Designing a minibinder against dUTPase

How can a small helical protein grip a patch of strands and loops where nonpolar side chains lie among charges and exposed backbone? Covering nonpolar surface is favorable, but polar groups stripped of water need new partners. This is the problem posed by the target, deoxyuridine 5'-triphosphate nucleotidohydrolase (dUTPase).

Target sequence: MGVLSSKQIRNLTEGPQTLLSDYVNLDEQLQPNGVDLTLGSIAKPITSGRIGIDNSQRVLSELEELNFDESGYLNLPQGVYVARLNETVALPENLMAIAKPRSSLLRNGVAVNNAVWDAGYIGKSQVQIVVHHPEGFVVAQNARIIQMVFMTLDESAEFLYSGQYQGEATSKSKENSK

Starting binder, 72 residues: GNEQVISLIESYFAKTDEPERQQRIEALVRSEDYDGALEVLKDAPLSPSQIRFLARWIEFLKEEAEEERRNQ

The two are predicted to dock like this:
Amino acid sequence: MGVLSSKQIRNLTEGPQTLLSDYVNLDEQLQPNGVDLTLGSIAKPITSGRIGIDNSQRVLSELEELNFDESGYLNLPQGVYVARLNETVALPENLMAIAKPRSSLLRNGVAVNNAVWDAGYIGKSQVQIVVHHPEGFVVAQNARIIQMVFMTLDESAEFLYSGQYQGEATSKSKENSK
Amino acid sequence: GNEQVISLIESYFAKTDEPERQQRIEALVRSEDYDGALEVLKDAPLSPSQIRFLARWIEFLKEEAEEERRNQ
Repeated sequence: MGVLSSKQIRNLTEGPQTLLSDYVNLDEQLQPNGVDLTLGSIAKPITSGRIGIDNSQRVLSELEELNFDESGYLNLPQGVYVARLNETVALPENLMAIAKPRSSLLRNGVAVNNAVWDAGYIGKSQVQIVVHHPEGFVVAQNARIIQMVFMTLDESAEFLYSGQYQGEATSKSKENSK
Repeated sequence: GNEQVISLIESYFAKTDEPERQQRIEALVRSEDYDGALEVLKDAPLSPSQIRFLARWIEFLKEEAEEERRNQ
């Protein structure tokens, strides 16, 4: 149990579970112990949001979509953005993931922030881009912006106690993550 | 897409002796009757984790199909 290698990521991606789909170029995106994910689109949050004690009280910012130019580039002034990734990630229940920005973004005064990808997650993901650099940042559609790392859960110890003991609200809550 | 999820269904049902249930779920996915597919899946002779993973895939396909219709 541990961190998936490039070979394991490829095998799961090309196998029936389809760990990744909608990638741009898997060979170029694969790294020794992760995979680079690519920029699909960018939006700017324009209204204030709200979170409460539970998700029924959550209000997310409305988003204004930004358009890449004819050459496939977008100039981002200093500010906060939501980046949507091209890839669909499908984690079986024994895998979770984290991601870190590529150093190229960091070196250009750009941060990328993201939550953890929980085991069992299936979907296209969003990450936050923060352009700190006062001169802005230029980014291409389909550019690699983050590296995802996959970690196995020690399911044999935890699952036996939780699944048999408490097939209850916590598991049900994860199924209804809306 | 749908065919990718159908391939996953084939993979999971390979060890079962329920070809009618497999074929019914696959047909429902192909016809984009995702709620019907989820209903038939609930009682499938698969492990709980397999049922949940397939259900999450089918729910994702449903969400994509709904978004596609809204953009038309």

The binder's first helix meets the target's Pro16–Thr18 loop, while its fourth lies across the target's Thr88, Ala90 and Ile122. All structures and outcomes here come from computation, not measurement. Each mutant is made from and compared with the reference, the best design so far, initially the starting binder.

1. Q: Binder Leu8 rests against target Pro16 and Gln17, and binder Ser49 grazes target Glu93. What does L8Y/S49D do? A: Predicted affinity falls steeply, and no reliable pose emerges. Tyrosine may crowd the loop, or aspartate may repel Glu93.

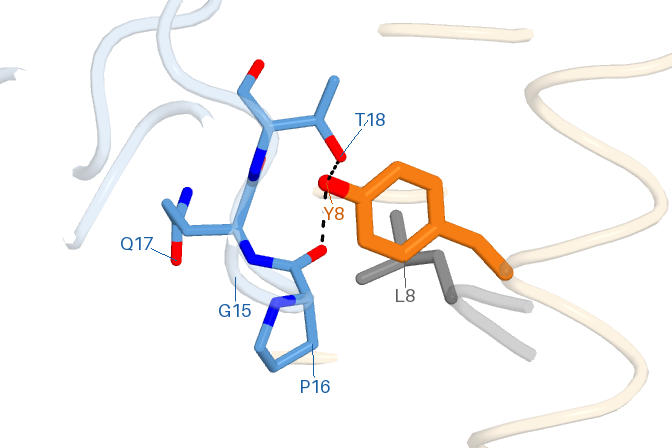
L8Y beside target Pro16 and Gln17, with the old side chain gray, the new one orange and target residues blue. Here and below, any dashes link polar atoms that lie close in one sampled model; a bond that most other predictions lack is treated as absent in the text.

2. Q: Binder Gln4 touches target Thr18, binder Ser11 touches target Pro16, and binder Glu26 has no lasting contact. How does Q4P/S11Y/E26I fare? A: Predicted affinity rises, making this the reference. Pro4 and Tyr11 keep the same partners, Ile26 gains none, and binder Leu8 loosens from Pro16. Tyrosine may cover the proline ring better than serine, though no edit is isolated.

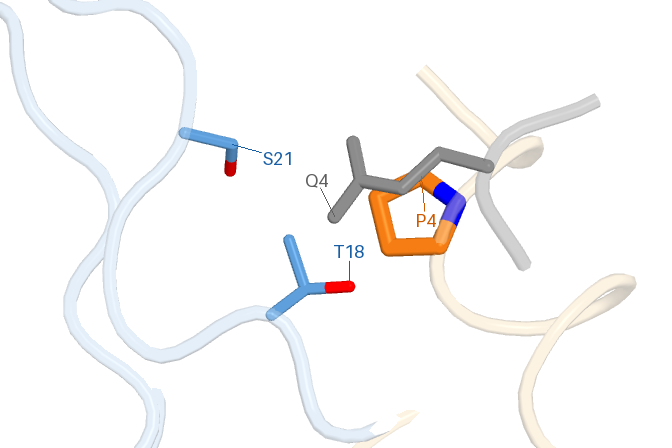
Q4P near target Thr18 and Ser21.

3. Q: Neither Glu59 nor Glu63 of the binder steadily engages the target. What follows from E59N/E63K? A: Predicted affinity is essentially unchanged, and the reference stays. The replacements also find no partner, which probably explains why the charge change matters little.

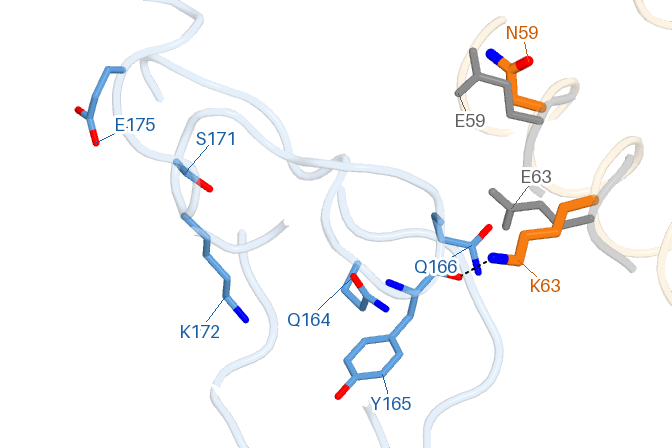
E59N/E63K with target Gln164, Tyr165, Lys172 and Glu175.

4. Q: Binder Pro4 sits against target Thr18, binder Ala55 has no regular partner, and binder Glu64 brushes target Lys124. What about P4F/A55E/E64R? A: This mutant is far less likely to bind, by the model, and cannot be placed with confidence. Phenylalanine's bulk or repulsion between arginine and Lys124 could be responsible.

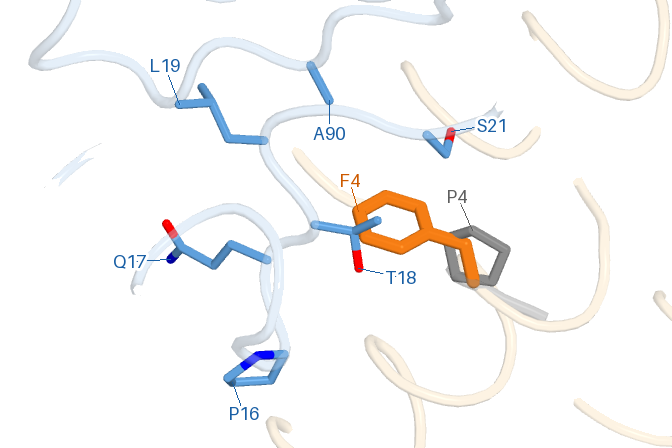
P4F, laid onto the earlier design's pose, near target Thr18 and Ser21.

5. Q: Binder Leu8 skims target Pro16 and Gln17, binder Arg52 forms a salt bridge with target Glu93, and binder Arg56 leans on target Ile122. What does L8W/R52H/R56H bring? A: Predicted affinity falls sharply, leaving no dependable pose. Short, mostly neutral histidines may substitute poorly for arginines, and tryptophan may not fit.

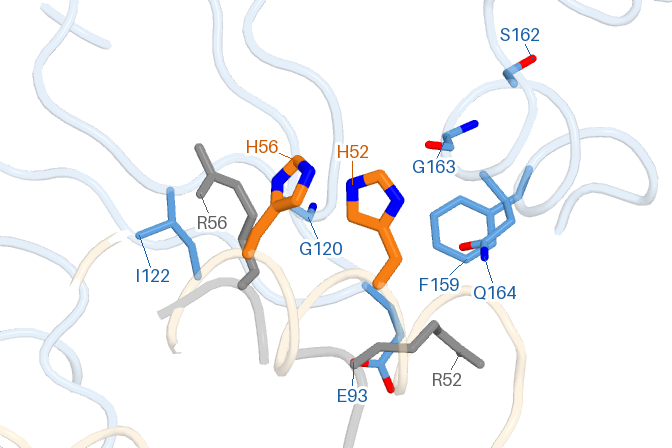
R52H/R56H with target Glu93, Gly120 and Ile122.

6. Q: Binder Pro4 contacts target Thr18, while binder Phe60 covers target Thr88, Ile122, Gly123 and Lys124. What happens with P4I/F60S? A: Predicted affinity falls a long way. The binder shifts: Ile4 only grazes target Thr18 and Ser21, Ser60 retains just Ile122, and binder Phe53 leaves target Ala90, Leu91 and Pro92. Losing the broad ring plausibly unseats the helix, although P4I may contribute.

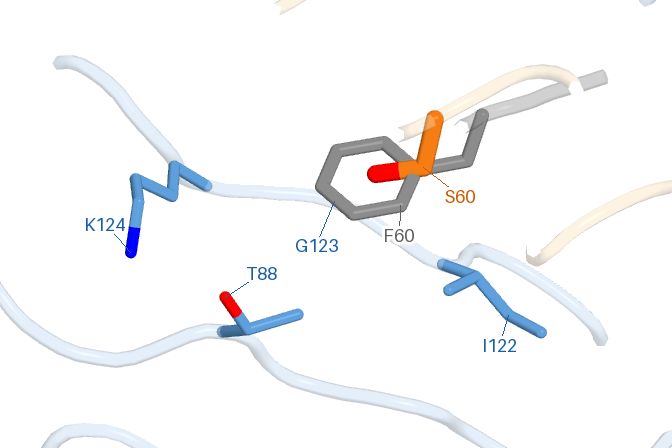
F60S with target Thr88, Ile122, Gly123 and Lys124.

7. Q: Binder Pro4 and Phe60 have those same contacts, and binder Tyr11 lies against target Pro16. How does P4H/Y11I/F60Y compare? A: By the model, it is much less likely to bind. With no trustworthy pose, the cause is unclear: the added hydroxyl may be costly to bury, or the first helix may fit its loop less well.

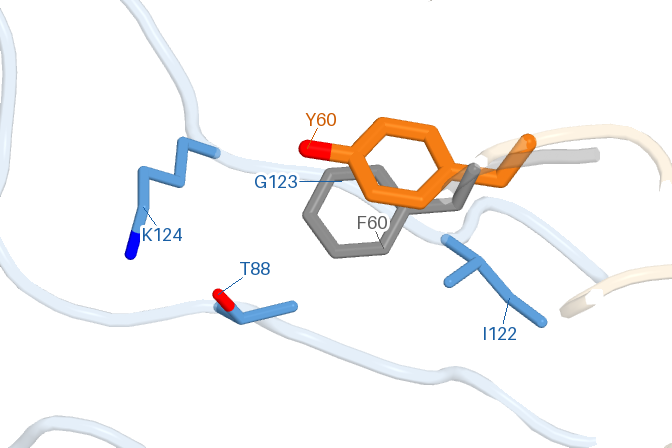
F60Y beside target Thr88, Ile122 and Lys124.

8. Q: Binder Leu8 lightly meets target Pro16 and Gln17, and binder Ala55 lacks a partner. What does L8N/A55F do? A: Predicted affinity holds about level, so the reference stands. In a shifted pose, Asn8 hydrogen-bonds to the Gln17 backbone and Phe55 remains unengaged. Binder Ser7, Tyr11 and Tyr12 gain contacts on that loop, perhaps offsetting the loss of binder Arg52's salt bridge.

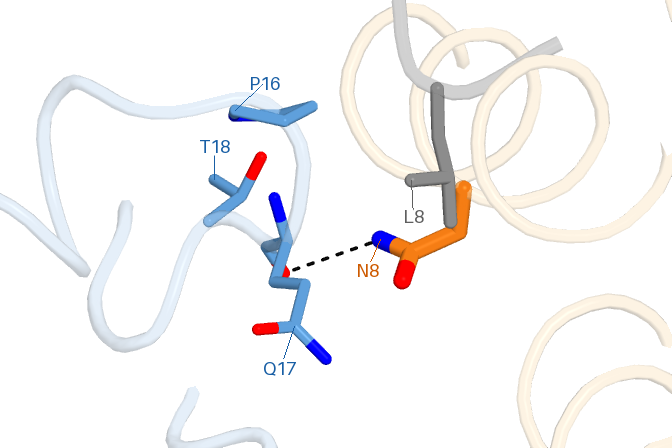
L8N with target Pro16, Gln17 and Thr18.

9. Q: Binder Tyr11 covers target Pro16, and binder Arg52 pairs with target Glu93. What comes of Y11I/R52S? A: There is a large fall in predicted affinity. The pose moves, with Ile11 still on Pro16 but Ser52 out of contact. An uncompensated loss of the salt bridge is a plausible cause, as is removal of the aromatic ring.

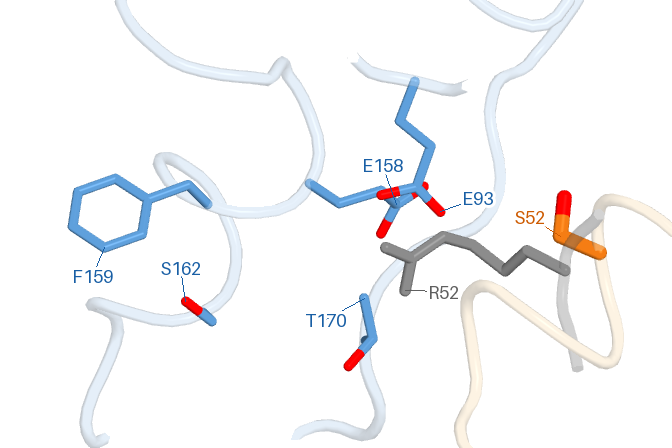
R52S with target Glu93, Glu158 and Phe159.

10. Q: Binder Phe53 nestles against target Ala90, Leu91, Pro92 and Ile122, while binder Glu67 makes no stable contact. What about F53Y/E67Y? A: The mutant is more likely to bind, by the model, and becomes the reference. Tyr53 keeps most of the packing and hydrogen-bonds to target Gln17 and the backbone of Ala90 and Leu91. Tyr67 rests on target Arg84, while binder Glu64 now forms a salt bridge with Arg84 and lies against target Lys124. Either edit may help, by satisfying backbone groups or lengthening the interface.

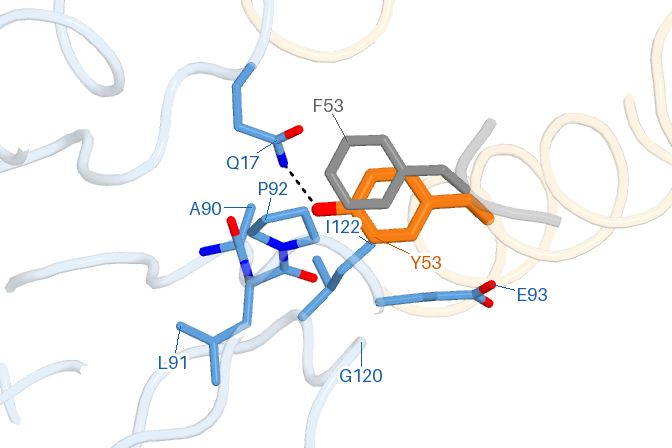
F53Y among target Gln17, Ala90, Leu91, Pro92 and Ile122.

11. Q: Binder Gly1 just reaches target Asp22, and binder Ser7 has no consistent partner. What does G1S/S7R change? A: Predicted affinity rises, and both edits enter the reference. Ser1 remains marginal, whereas Arg7 lies along target Pro16 and hydrogen-bonds to target Thr18. Arginine's reach is the likelier explanation, though it is not tested alone.

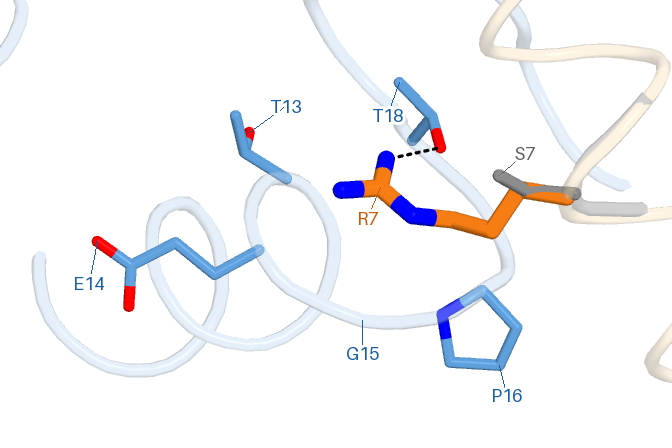
S7R near target Glu14, Pro16 and Thr18.

12. Q: Binder Tyr53 hydrogen-bonds to target Gln17, Ala90 and Leu91, and binder Phe60 spans target Thr88 and Ile122–Lys124. How does Y53F/F60E fare? A: Predicted affinity falls. Phe53 stays seated without those bonds, and Glu60 touches only Ile122 and Gly123. Both losses may count, apparently outweighing new contacts from binder Leu8 and Tyr12 to Gln17.

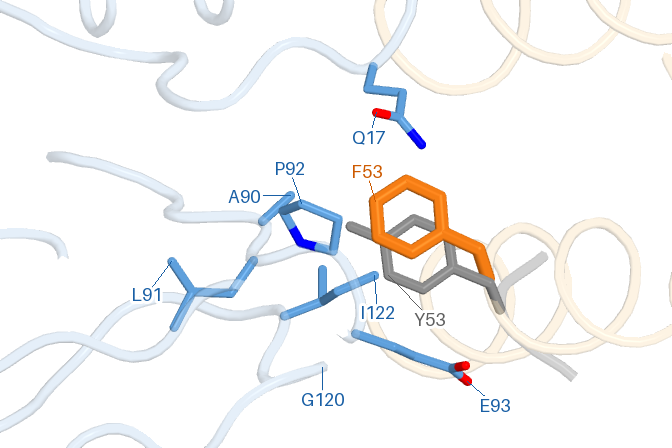
Y53F with target Gln17, Ala90 and Leu91.

13. Q: Binder Leu8 grazes target Pro16, while binder Arg56 engages the target's Glu93 charge, Gly120 backbone and Ile122. What results from L8H/R56Q? A: Binding becomes far less likely, by the model. His8 hydrogen-bonds to the backbone of target Pro16 and Gln17, but Gln56 keeps only the Gly120 bond, and binder Tyr53 loses target Ala90 and Pro92. The missing charge may matter, or histidine may disturb the neighboring fit.

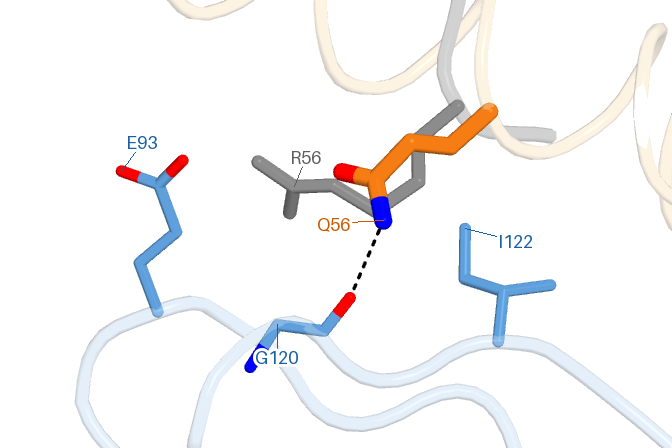
R56Q beside target Glu93, Gly120 and Ile122.

14. Q: Binder Arg7 holds target Pro16 and Thr18, while binder Leu8 and Asn71 brush target Pro16 and Glu65, respectively. What does R7I/L8S/N71E do? A: Predicted affinity falls heavily. Ile7 touches Thr18, Ser8 bonds to the Pro16 backbone, and Glu71 is unengaged. The binder moves, and its Tyr53 trades backbone bonds at target Ala90 and Leu91 for one at Gln17, possibly a poor exchange.

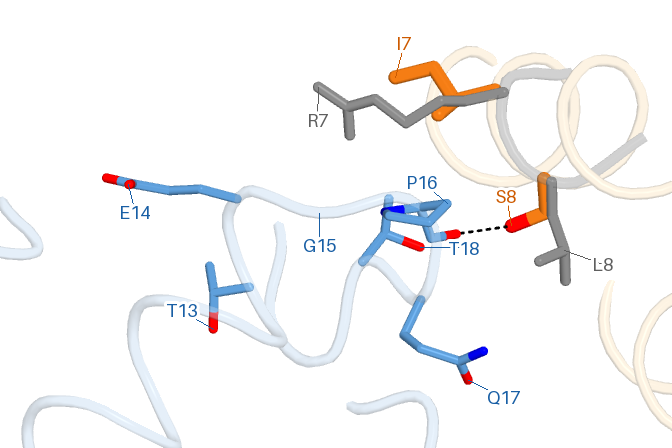
R7I/L8S along target Pro16, Gln17 and Thr18.

15. Q: Binder Phe60 covers target Thr88 and Ile122–Lys124, and binder Glu64 pairs with target Arg84 while touching Lys124. What about F60A/E64Q? A: The mutant is less likely to bind, by the model. Ala60 reaches only Ile122, and Gln64 keeps Lys124 but replaces the salt bridge with a hydrogen bond. Reduced coverage and lost charge attraction could each contribute.

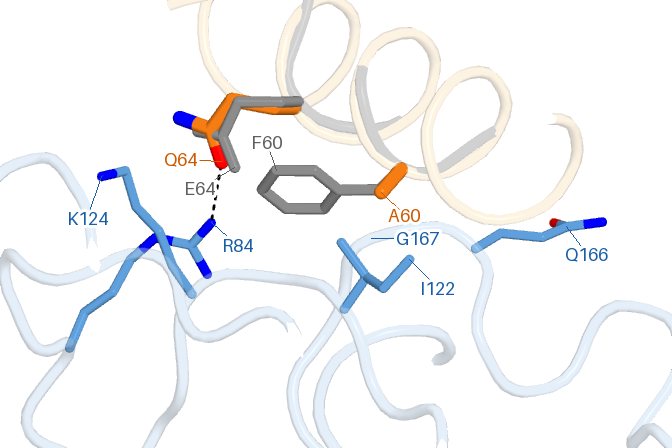
F60A/E64Q with target Arg84, Ile122 and Lys124, the old binder laid onto the new pose.

16. Q: Binder Arg7 meets target Pro16 and Thr18, and binder Tyr53 bonds to target Gln17, Ala90 and Leu91. What follows from R7N/Y53E? A: Predicted affinity falls. In the altered pose, Asn7 loses contact and Glu53 merely skims target Gln17 and Ile122, although binder Tyr12 gains a bond to Gln17. Asparagine presumably lacks the reach, and glutamate the nonpolar face, of the residues they replace.

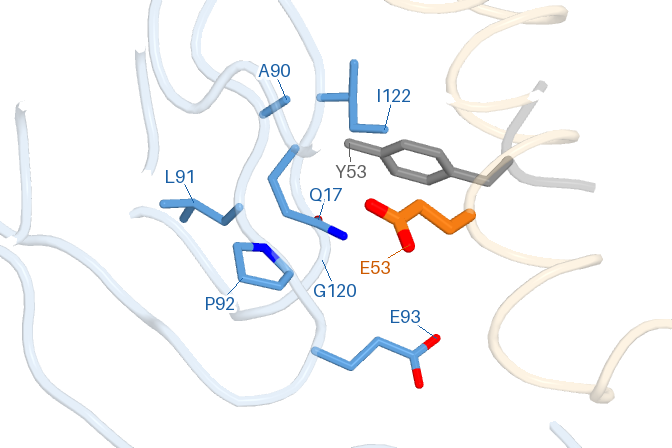
Y53E among target Gln17, Ala90, Leu91 and Ile122.

17. Q: Binder Pro4 touches target Thr18, binder Arg7 engages target Pro16 and Thr18, and binder Tyr67 lies on target Arg84. How does P4Q/R7A/Y67E compare? A: Predicted affinity falls greatly, and no convincing pose is found. Weakening both ends of the interface together may be the reason.

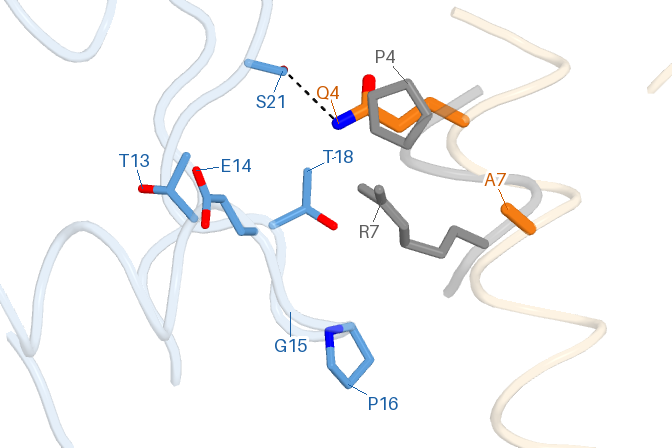
P4Q/R7A near target Pro16, Thr18 and Ser21.

The best design overall is mutant 11, carrying G1S/Q4P/S7R/S11Y/E26I/F53Y/E67Y. Its predicted affinity is far above the starting binder's, and its interface is modelled with confidence.

Final sequence: SNEPVIRLIEYYFAKTDEPERQQRIIALVRSEDYDGALEVLKDAPLSPSQIRYLARWIEFLKEEAEYERRNQ

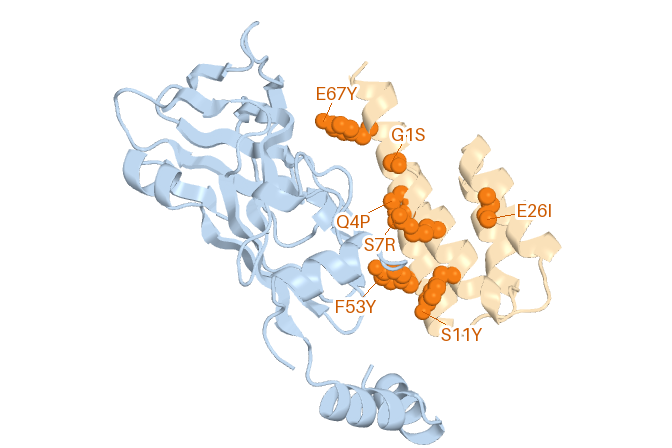
The final complex, with the target pale blue, the binder pale orange and side chains that differ from the start as orange spheres.

The predictions favor an aromatic core on the binder's fourth helix. Tyr53, Trp57 and Phe60 surround target Ile122, with the tyrosine also bonding to exposed backbone, although Trp57 is never varied. Complementary charges flank this core: binder Arg52 and Arg56 face target Glu93, and binder Glu64, beside the Tyr67 ring, faces target Arg84. On the first helix, compact Pro4, long Arg7 and aromatic Tyr11 suit the target's Pro16–Thr18 loop.

The predictions disfavor mutants with small or acidic residues at binder position 60, glutamate at 53, or shorter replacements for the interface arginines. Extra backbone hydrogen bonds from position 8 accompany no net gain. Because every mutant combines edits, these preferences for individual positions remain inferences.